Side-chain swaps in a minibinder for Lachancea KLTH0E05720p

The surface covered by the binder was a patch of strands, flanked by loops and a short piece of helix, on the Lachancea protein KLTH0E05720p. It mixed hydrophobic side chains with acidic ones and exposed backbone. The 66-residue minibinder met it mainly with its second and third helices and the loop between them.

Target sequence: MIPLGEFREQLQALIPVLQLWPKCLSVHASLNGEALIGLAEHPTLAFYTYEFEIGYSQTYQEPRLIFKIWEATTEQGAELQRPCFPADLSRLMNVQDFSIGLDHLHEARKDSWFSVHACDTSHIVGSVKHHYLKRWASVYLSLFDPCFSNTYLFVDDV

Starting binder: QALILTPEEEEFEAEFLYRIKNSDDLEAVRRWLAGNAHKLGYSQHARNFIVRLRRILRAEMARRAQ

Predicted structure:
Amino acid sequence: MIPLGEFREQLQALIPVLQLWPKCLSVHASLNGEALIGLAEHPTLAFYTYEFEIGYSQTYQEPRLIFKIWEATTEQGAELQRPCFPADLSRLMNVQDFSIGLDHLHEARKDSWFSVHACDTSHIVGSVKHHYLKRWASVYLSLFDPCFSNTYLFVDDV
Amino acid sequence: QALILTPEEEEFEAEFLYRIKNSDDLEAVRRWLAGNAHKLGYSQHARNFIVRLRRILRAEMARRAQ
Repeated sequence: MIPLGEFREQLQALIPVLQLWPKCLSVHASLNGEALIGLAEHPTLAFYTYEFEIGYSQTYQEPRLIFKIWEATTEQGAELQRPCFPADLSRLMNVQDFSIGLDHLHEARKDSWFSVHACDTSHIVGSVKHHYLKRWASVYLSLFDPCFSNTYLFVDDV
Repeated sequence: QALILTPEEEEFEAEFLYRIKNSDDLEAVRRWLAGNAHKLGYSQHARNFIVRLRRILRAEMARRAQ
């Protein structure tokens, strides 16, 4: 668990660290500073992109991950990004140790997003508050890129 | 058919191409793109544009690695 105030501070610190992630296309904080919003390329299938949001669950006092998958197609000579809802996510990502459902209604976007449910976030991430969000990201963002490395997350600890 | 760019996207692309041309460190250009692309919004059009710029950068990285 992490209090909202520490989450907000660590989320700001996470943004420049995620810019070191080679598959990161874009990353920024929401206007109220309570969500990190990012785009990432699929590591091998470059016509797939992930749009993800790291928010905060007040109920569980922990970060939450939601995401959408976009597929590049060509229609009438134009390249388009379309939402993609594959029935079997294991073809795109390593879903081991997570429960993922298409059950988050995004109020601002008015569409459905995948939500990631960890069986035991405190067990996976540990209870130490120092670098909590970096450890959380090292576990959860590996869903998008199996080559995701803790090296990106700790390179600027000095 | 080529992607029709807004004036803001044209300016952004010009800055991006300038940084590619004048940089010995394309990783710094990639980090600039990752930190600034959100300023164009997250419409389907803006996402297509960002993906296109990333493909241009990847091609130049590959060319310089030869």

Every structure and every change in binding described here was computed, and none was measured. A script chose the swaps, always in the binder, and each candidate was compared with the parent, the best design up to that point.

1. As a result of swapping alanine 37 to threonine and arginine 54 to glutamate, much predicted affinity was lost. In the parent, helix 3's Arg54 had hydrogen-bonded to the backbone of target Pro22, lain against Leu25 and formed a salt bridge with Glu41. Helix 2's Ala37 had only grazed the target. The candidate could not be placed reliably, so charge repulsion from target Glu41 was only a plausible explanation.

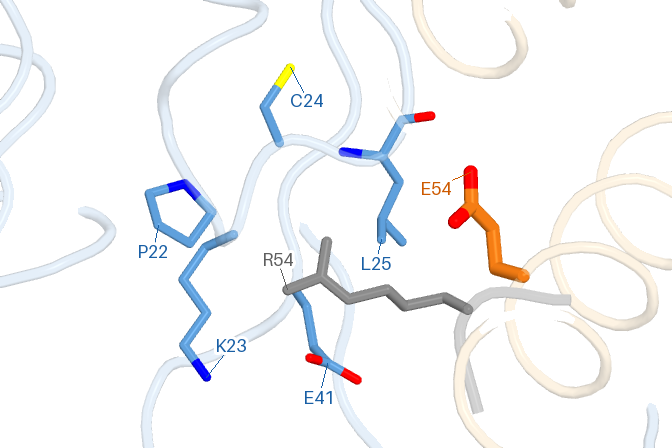
Arginine 54 to glutamate near target Pro22, Leu25 and Glu41, with the old side chain gray, the new one orange and target residues blue. The close-ups each come from a single predicted structure, whose polar contacts are dashed; the discussion ignores those that don't recur across predictions.

2. When alanine 37 to tyrosine, histidine 38 to methionine, glutamine 44 to aspartate and asparagine 48 to arginine were introduced, the predicted verdict was impairment. Helix 2's His38 had rested on target His28, while Gln44 and Asn48 in helix 3 had hydrogen-bonded to the backbone of target Gln81. Those bonds may have suffered, but the new arrangement was uncertain.

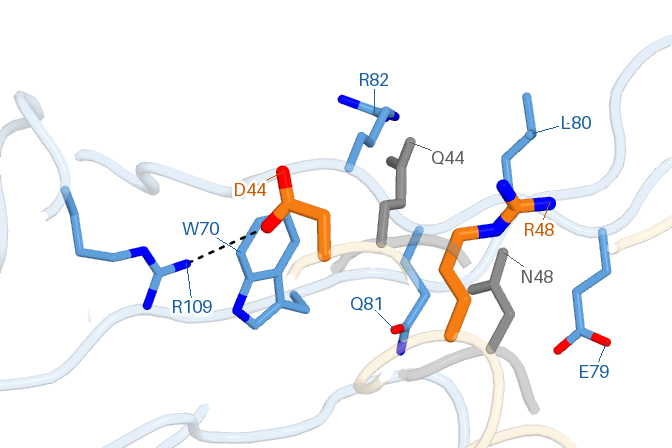
Asparagine 48 to arginine and glutamine 44 to aspartate, near target Trp70, Leu80 and Gln81.

3. Predicted binding strength with alanine 34 to arginine, tyrosine 42 to arginine, glutamine 44 to glutamate and arginine 47 to threonine seemed far lower than the parent's. Helix 2's Ala34 had shared a backbone hydrogen bond with target Val27, and helix 3's Arg47 had formed a salt bridge with target Glu51. Crowding the former or removing the latter could have hurt, though no dependable structure emerged.

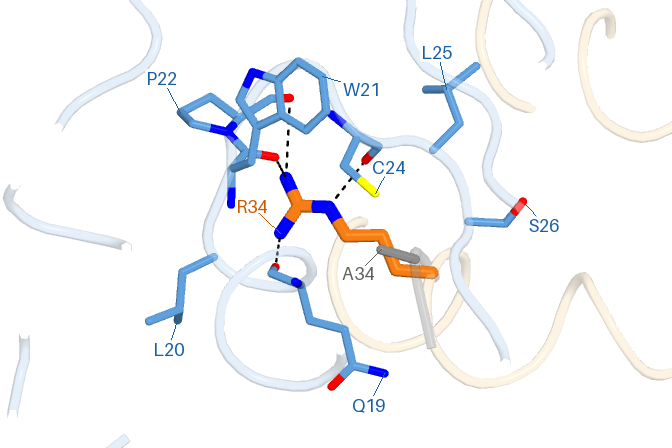
Alanine 34 to arginine, near target Gln19, Cys24, Leu25 and Ser26.

4. Against the target, the candidate with alanine 37 to glutamine and asparagine 48 to glutamine was predicted to perform far worse than the parent. Binder Asn48 had nestled against target Leu80, and binder Ala37 had brushed Leu25 and Ser26. Longer side chains may have fitted poorly, but the candidate's placement remained unresolved.

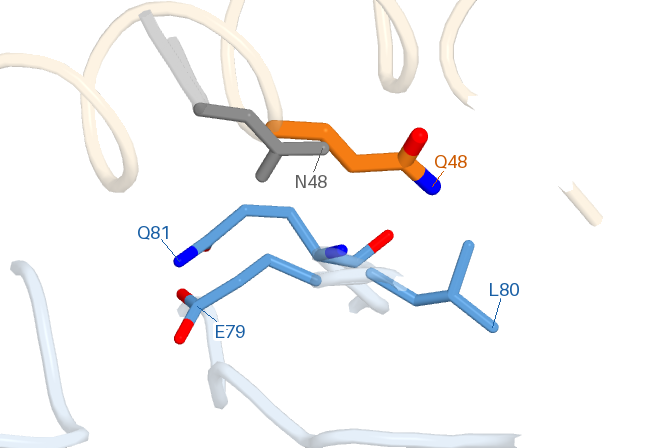
Asparagine 48 to glutamine, near target Glu79, Leu80 and Gln81.

5. Swapping alanine 34 to serine and isoleucine 50 to aspartate brought a large loss of predicted affinity. Helix 3's Ile50 had lightly touched target Leu25, a hydrophobic neighbor offering nothing to a charge. That mismatch was a possible cause, though the serine could not be excluded and the modelled complex was unreliable.

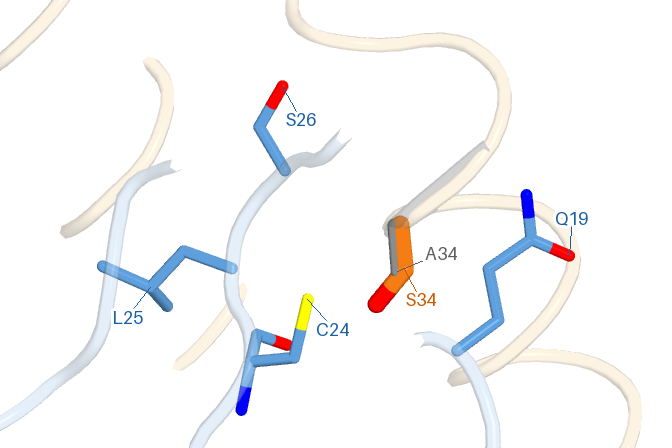
Alanine 34 to serine near target Cys24, Leu25 and Ser26, with the candidate laid onto the parent's pose.

6. With alanine 34 to proline and asparagine 48 to aspartate introduced, the computed verdict was severe impairment, and the binder's position was doubtful. Proline could have distorted helix 2 where it met target Val27. Aspartate lacked the amide hydrogens that binder Asn48 could offer the backbone of target Gln81.

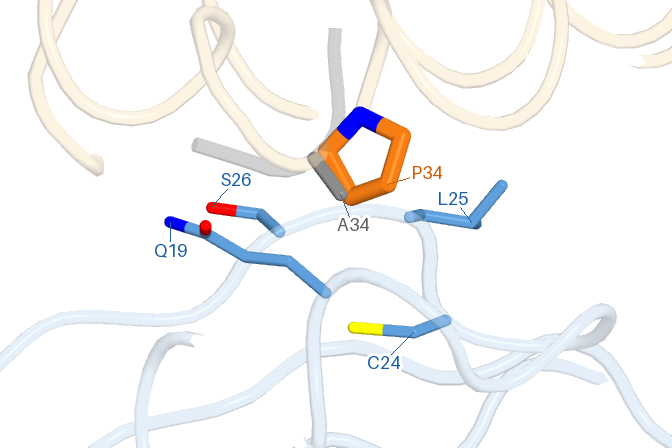
Alanine 34 to proline, near target Gln19, Cys24, Leu25 and Ser26.

7. Predicted binding strength for the tyrosine 42 to asparagine candidate seemed about level with the parent's, and the parent stayed. From the binder's connecting loop, Tyr42 had hydrogen-bonded to target Ser26 and His28 and covered Ile37 and Leu39. Asparagine kept no lasting contact, so those interactions apparently mattered less than their appearance suggested.

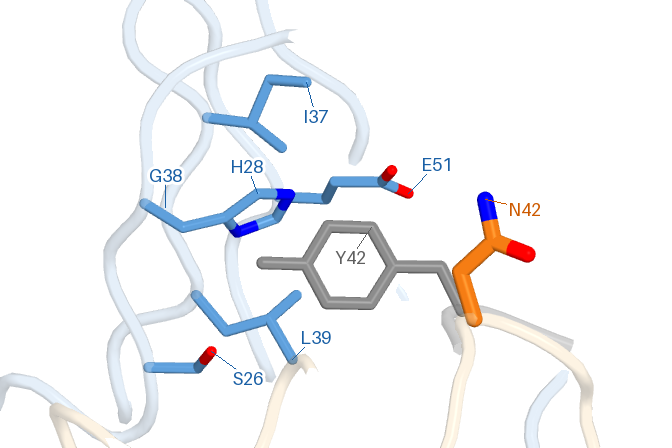
Tyrosine 42 to asparagine, near target Ser26, His28, Ile37 and Leu39.

8. Against the target, the candidate with glutamine 1 to asparagine, phenylalanine 16 to leucine, tyrosine 42 to tryptophan and valine 51 to isoleucine was predicted to outperform the parent. Binder Trp42 lacked tyrosine's hydrogen bonds but laid its broad ring on target His28 and Ile37. Helix 3's Ile51 pressed on target Gln81, which valine had only skimmed. The terminal residue still bonded to the backbone of target Gly77, and position 16, in helix 1, stayed off the interface. No swap could be credited alone, and all four were carried forward.

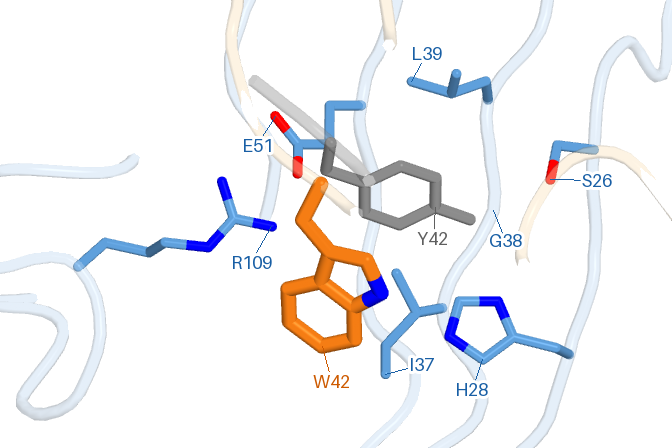
Tyrosine 42 to tryptophan, near target His28, Ile37, Leu39 and Glu51.

9. As a result of swapping glutamate 9 to glutamine, predicted affinity was gained, making this the new parent. Neither side chain at this helix 1 position held onto the target, so local contacts did not explain it. Elsewhere, binder Ile50 settled onto target Ser26 and Leu39, and binder Arg47 traded packing on target Trp70 for packing on Glu51.

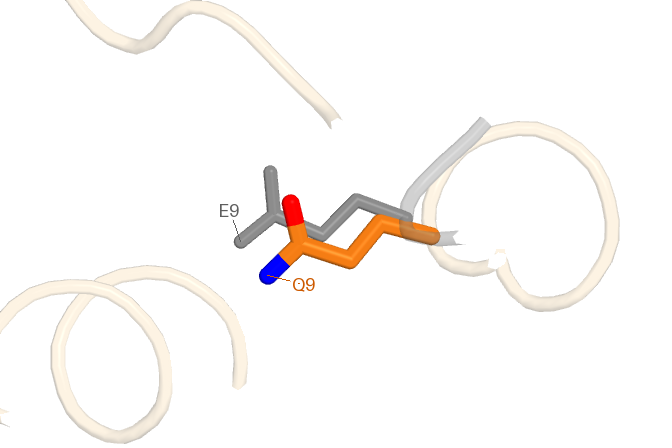
Glutamate 9 to glutamine, with no target residue close enough to be drawn.

10. When arginine 30 to valine was introduced, the predicted verdict was heavy impairment. From helix 2, Arg30 had hydrogen-bonded to the backbone of target Gln19, Trp21 and Cys24 and leaned on Pro22. Valine, short and unable to make such bonds, touched only target Leu20. The binder shifted, and its Trp42 left target His28, Ile37 and Glu51, suggesting that the arginine had anchored the whole arrangement.

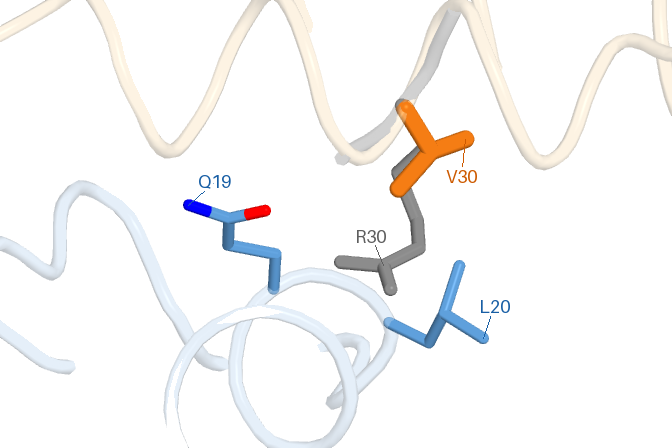
Arginine 30 to valine near target Gln19 and Leu20, with the old binder laid onto the new pose.

11. Predicted binding strength with arginine 31 to glycine and arginine 54 to glutamate seemed far below the parent's, and no trustworthy complex emerged. Glycine removed the side chain that had lain on target Gln19 and Leu20, and may have loosened helix 2. Glutamate again replaced the positive partner of target Glu41 with a like charge.

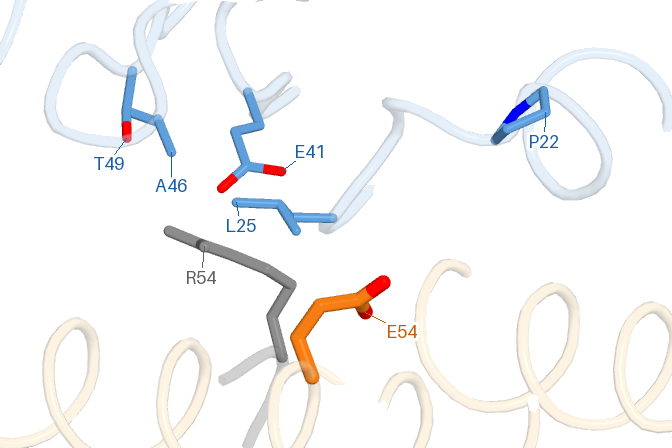
Arginine 54 to glutamate, near target Pro22, Leu25 and Glu41.

12. Against the target, the candidate with asparagine 1 to glutamine, alanine 34 to serine, glycine 35 to aspartate and arginine 54 to phenylalanine was predicted to fare much worse. Helix 2's Gly35 had sat just within reach of target Gln19 and Val27, perhaps leaving little room for aspartate, and phenylalanine could not pair with target Glu41. With the placement uncertain, these remained conjectures.

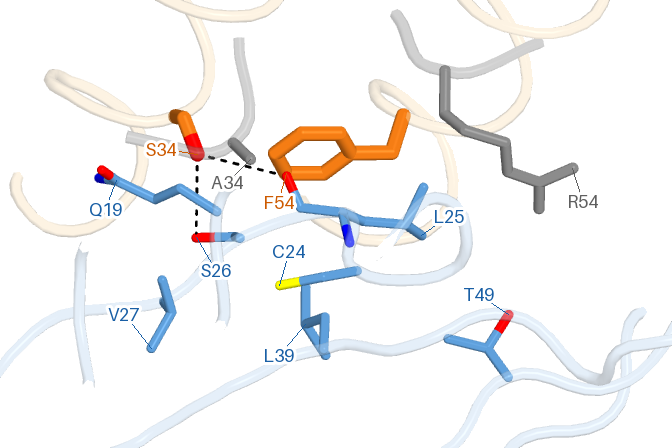
Arginine 54 to phenylalanine and alanine 34 to serine, near target Cys24, Leu25, Val27 and Leu39.

13. Swapping glycine 35 to tyrosine and arginine 55 to asparagine cut predicted affinity sharply and left the binder's position unclear. Helix 3's Arg55 had formed a salt bridge with target Glu79, which neutral asparagine could not do. The bulky tyrosine may instead have collided with the target near Val27.

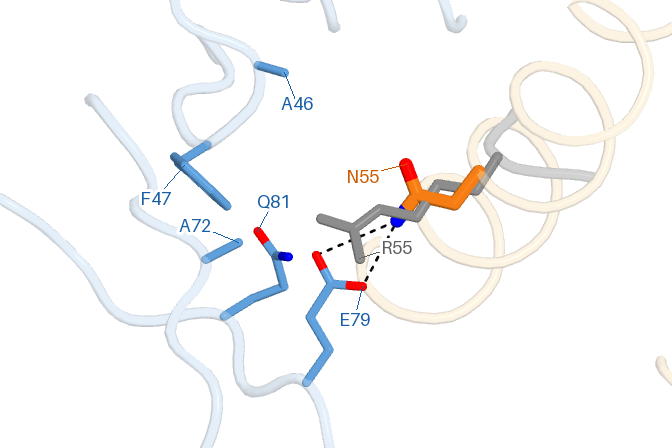
Arginine 55 to asparagine, near target Glu79 and Gln81.

14. With arginine 31 to tryptophan, histidine 38 to asparagine, glutamine 44 to leucine and isoleucine 51 to glutamine introduced, the computed verdict was major impairment. The old side chains had packed, respectively, against target Gln19 and Leu20, His28, Trp70 and Gln81. Without a credible new structure, no single swap could be blamed.

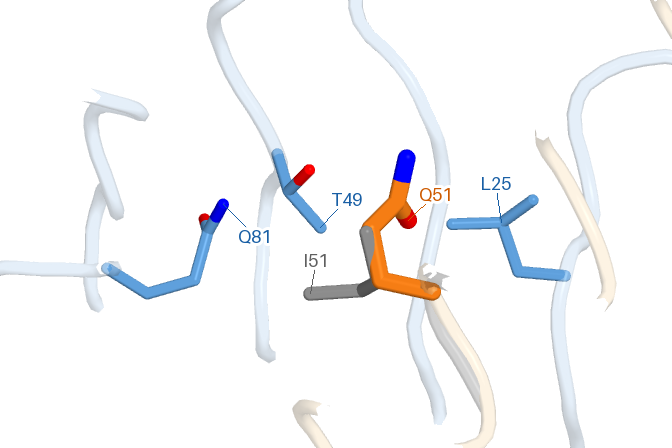
Isoleucine 51 to glutamine near target Leu25, Thr49 and Gln81, with the candidate laid onto the parent's pose.

15. Predicted binding strength for the isoleucine 51 to valine candidate seemed higher than the parent's, and the reversion was kept. Isoleucine had pressed on target Gln81, whereas valine just brushed Thr49 and Gln81. The smaller side chain perhaps let helix 3 sit more comfortably, and candidate 8 had probably gained through its other swaps.

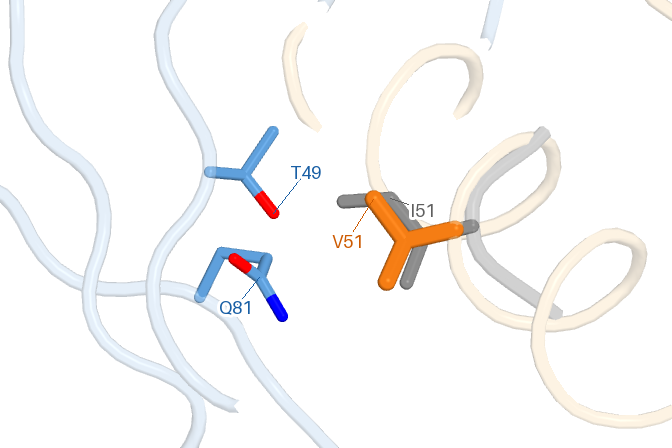
Isoleucine 51 to valine, near target Thr49 and Gln81.

16. Against the target, the candidate with histidine 38 to methionine and arginine 54 to phenylalanine was predicted to perform far worse, with no settled placement. Methionine removed the ring that had met target His28. Phenylalanine might have suited target Leu25, but it could not reproduce arginine's bonds to Glu41 and the Pro22 backbone.

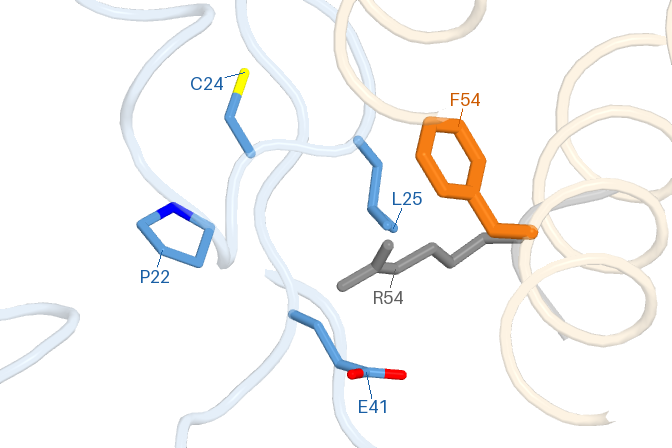
Arginine 54 to phenylalanine, near target Pro22, Leu25 and Glu41.

17. As a result of swapping glutamine 44 to glutamate and leucine 53 to alanine, much predicted affinity was gained, and both swaps were kept. Binder Glu44 lay on target Trp70 as glutamine had, and position 53, also in helix 3, made no sustained target contact before or after. Elsewhere, binder Leu3 picked up packing and a backbone hydrogen bond with target Glu79, while binder Arg55 lost its salt bridge there. The local contacts did not explain the gain, which belonged to the pair.

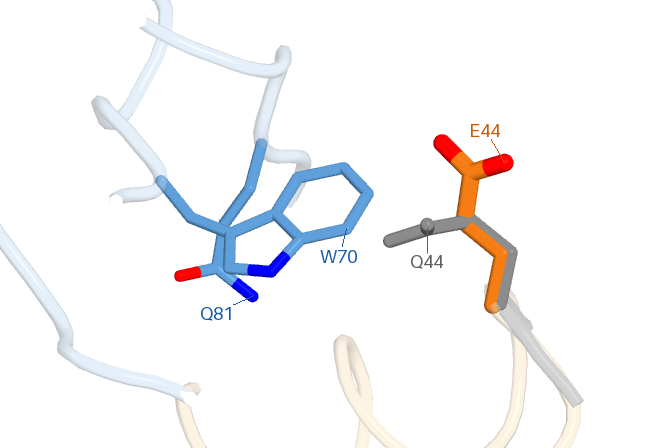
Glutamine 44 to glutamate, near target Trp70 and Gln81.

18. When isoleucine 50 to threonine was introduced, the predicted verdict was impairment. Isoleucine had spanned target Leu25, Ser26 and Leu39, but the smaller, more polar threonine reached only Leu39, probably leaving this hydrophobic patch underfilled. Binder Arg55 regained its salt bridge with target Glu79, while binder Leu3 and Glu44 came away from Glu79 and Trp70, respectively.

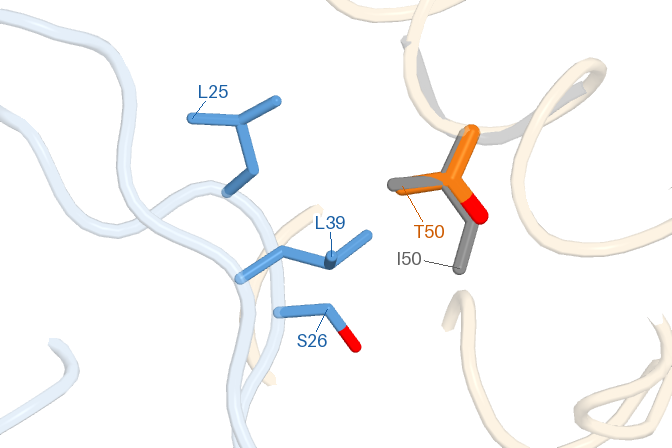
Isoleucine 50 to threonine, near target Leu25, Ser26 and Leu39.

19. Predicted binding strength for the isoleucine 50 to arginine candidate seemed far lower than the parent's. No reliable complex was obtained, but a long, charged side chain presumably fitted badly against target Leu25 and Leu39, consistent with the results for threonine and, less directly, aspartate.

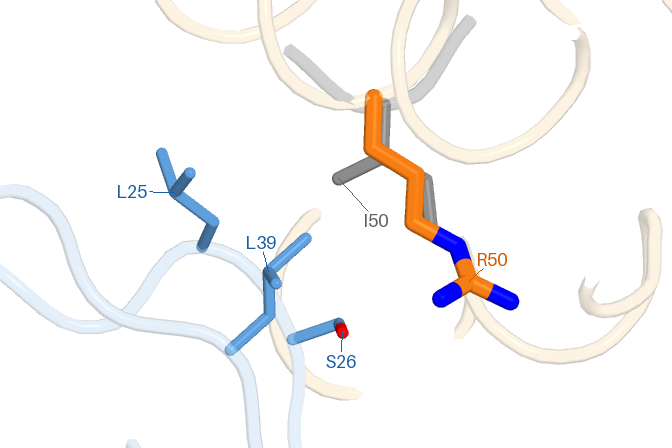
Isoleucine 50 to arginine, near target Leu25, Ser26 and Leu39.

The best design overall was candidate 17, predicted to bind far better than the start through a confidently modelled interface. It differed from the starting binder at Asn1, Gln9, Leu16, Trp42, Glu44 and Ala53.

Final binder: NALILTPEQEEFEAELLYRIKNSDDLEAVRRWLAGNAHKLGWSEHARNFIVRARRILRAEMARRAQ

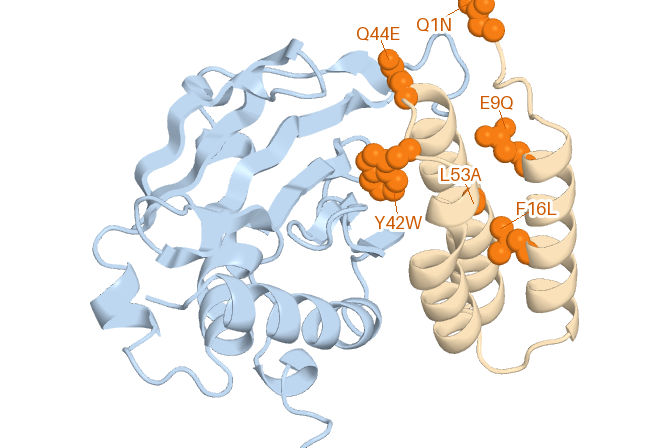
The final complex, with the target pale blue, the binder pale orange and side chains that differ from the start as orange spheres.

So what did this target want? The predictions most clearly favored arginine at binder position 30, bonding to the target backbone around Gln19 to Cys24, and hydrophobic isoleucine at 50, covering target Leu25 and Leu39. At 51 they preferred valine to isoleucine.

From combined swaps, they more tentatively favored binder Arg54 facing target Glu41, Arg47 facing Glu51, Asn48 beside Gln81, Arg31 on Leu20 and His38 on His28, with small residues at 34, 35 and 37. The best design also had tryptophan at 42 and glutamate at 44, though neither was tested alone and position 42 had tolerated asparagine.

The things to avoid, as predicted, were a short nonpolar residue at binder position 30, polar or charged residues at 50 and, less certainly, added bulk where helix 2 approached the target's strands or loss of the positive charge at 54.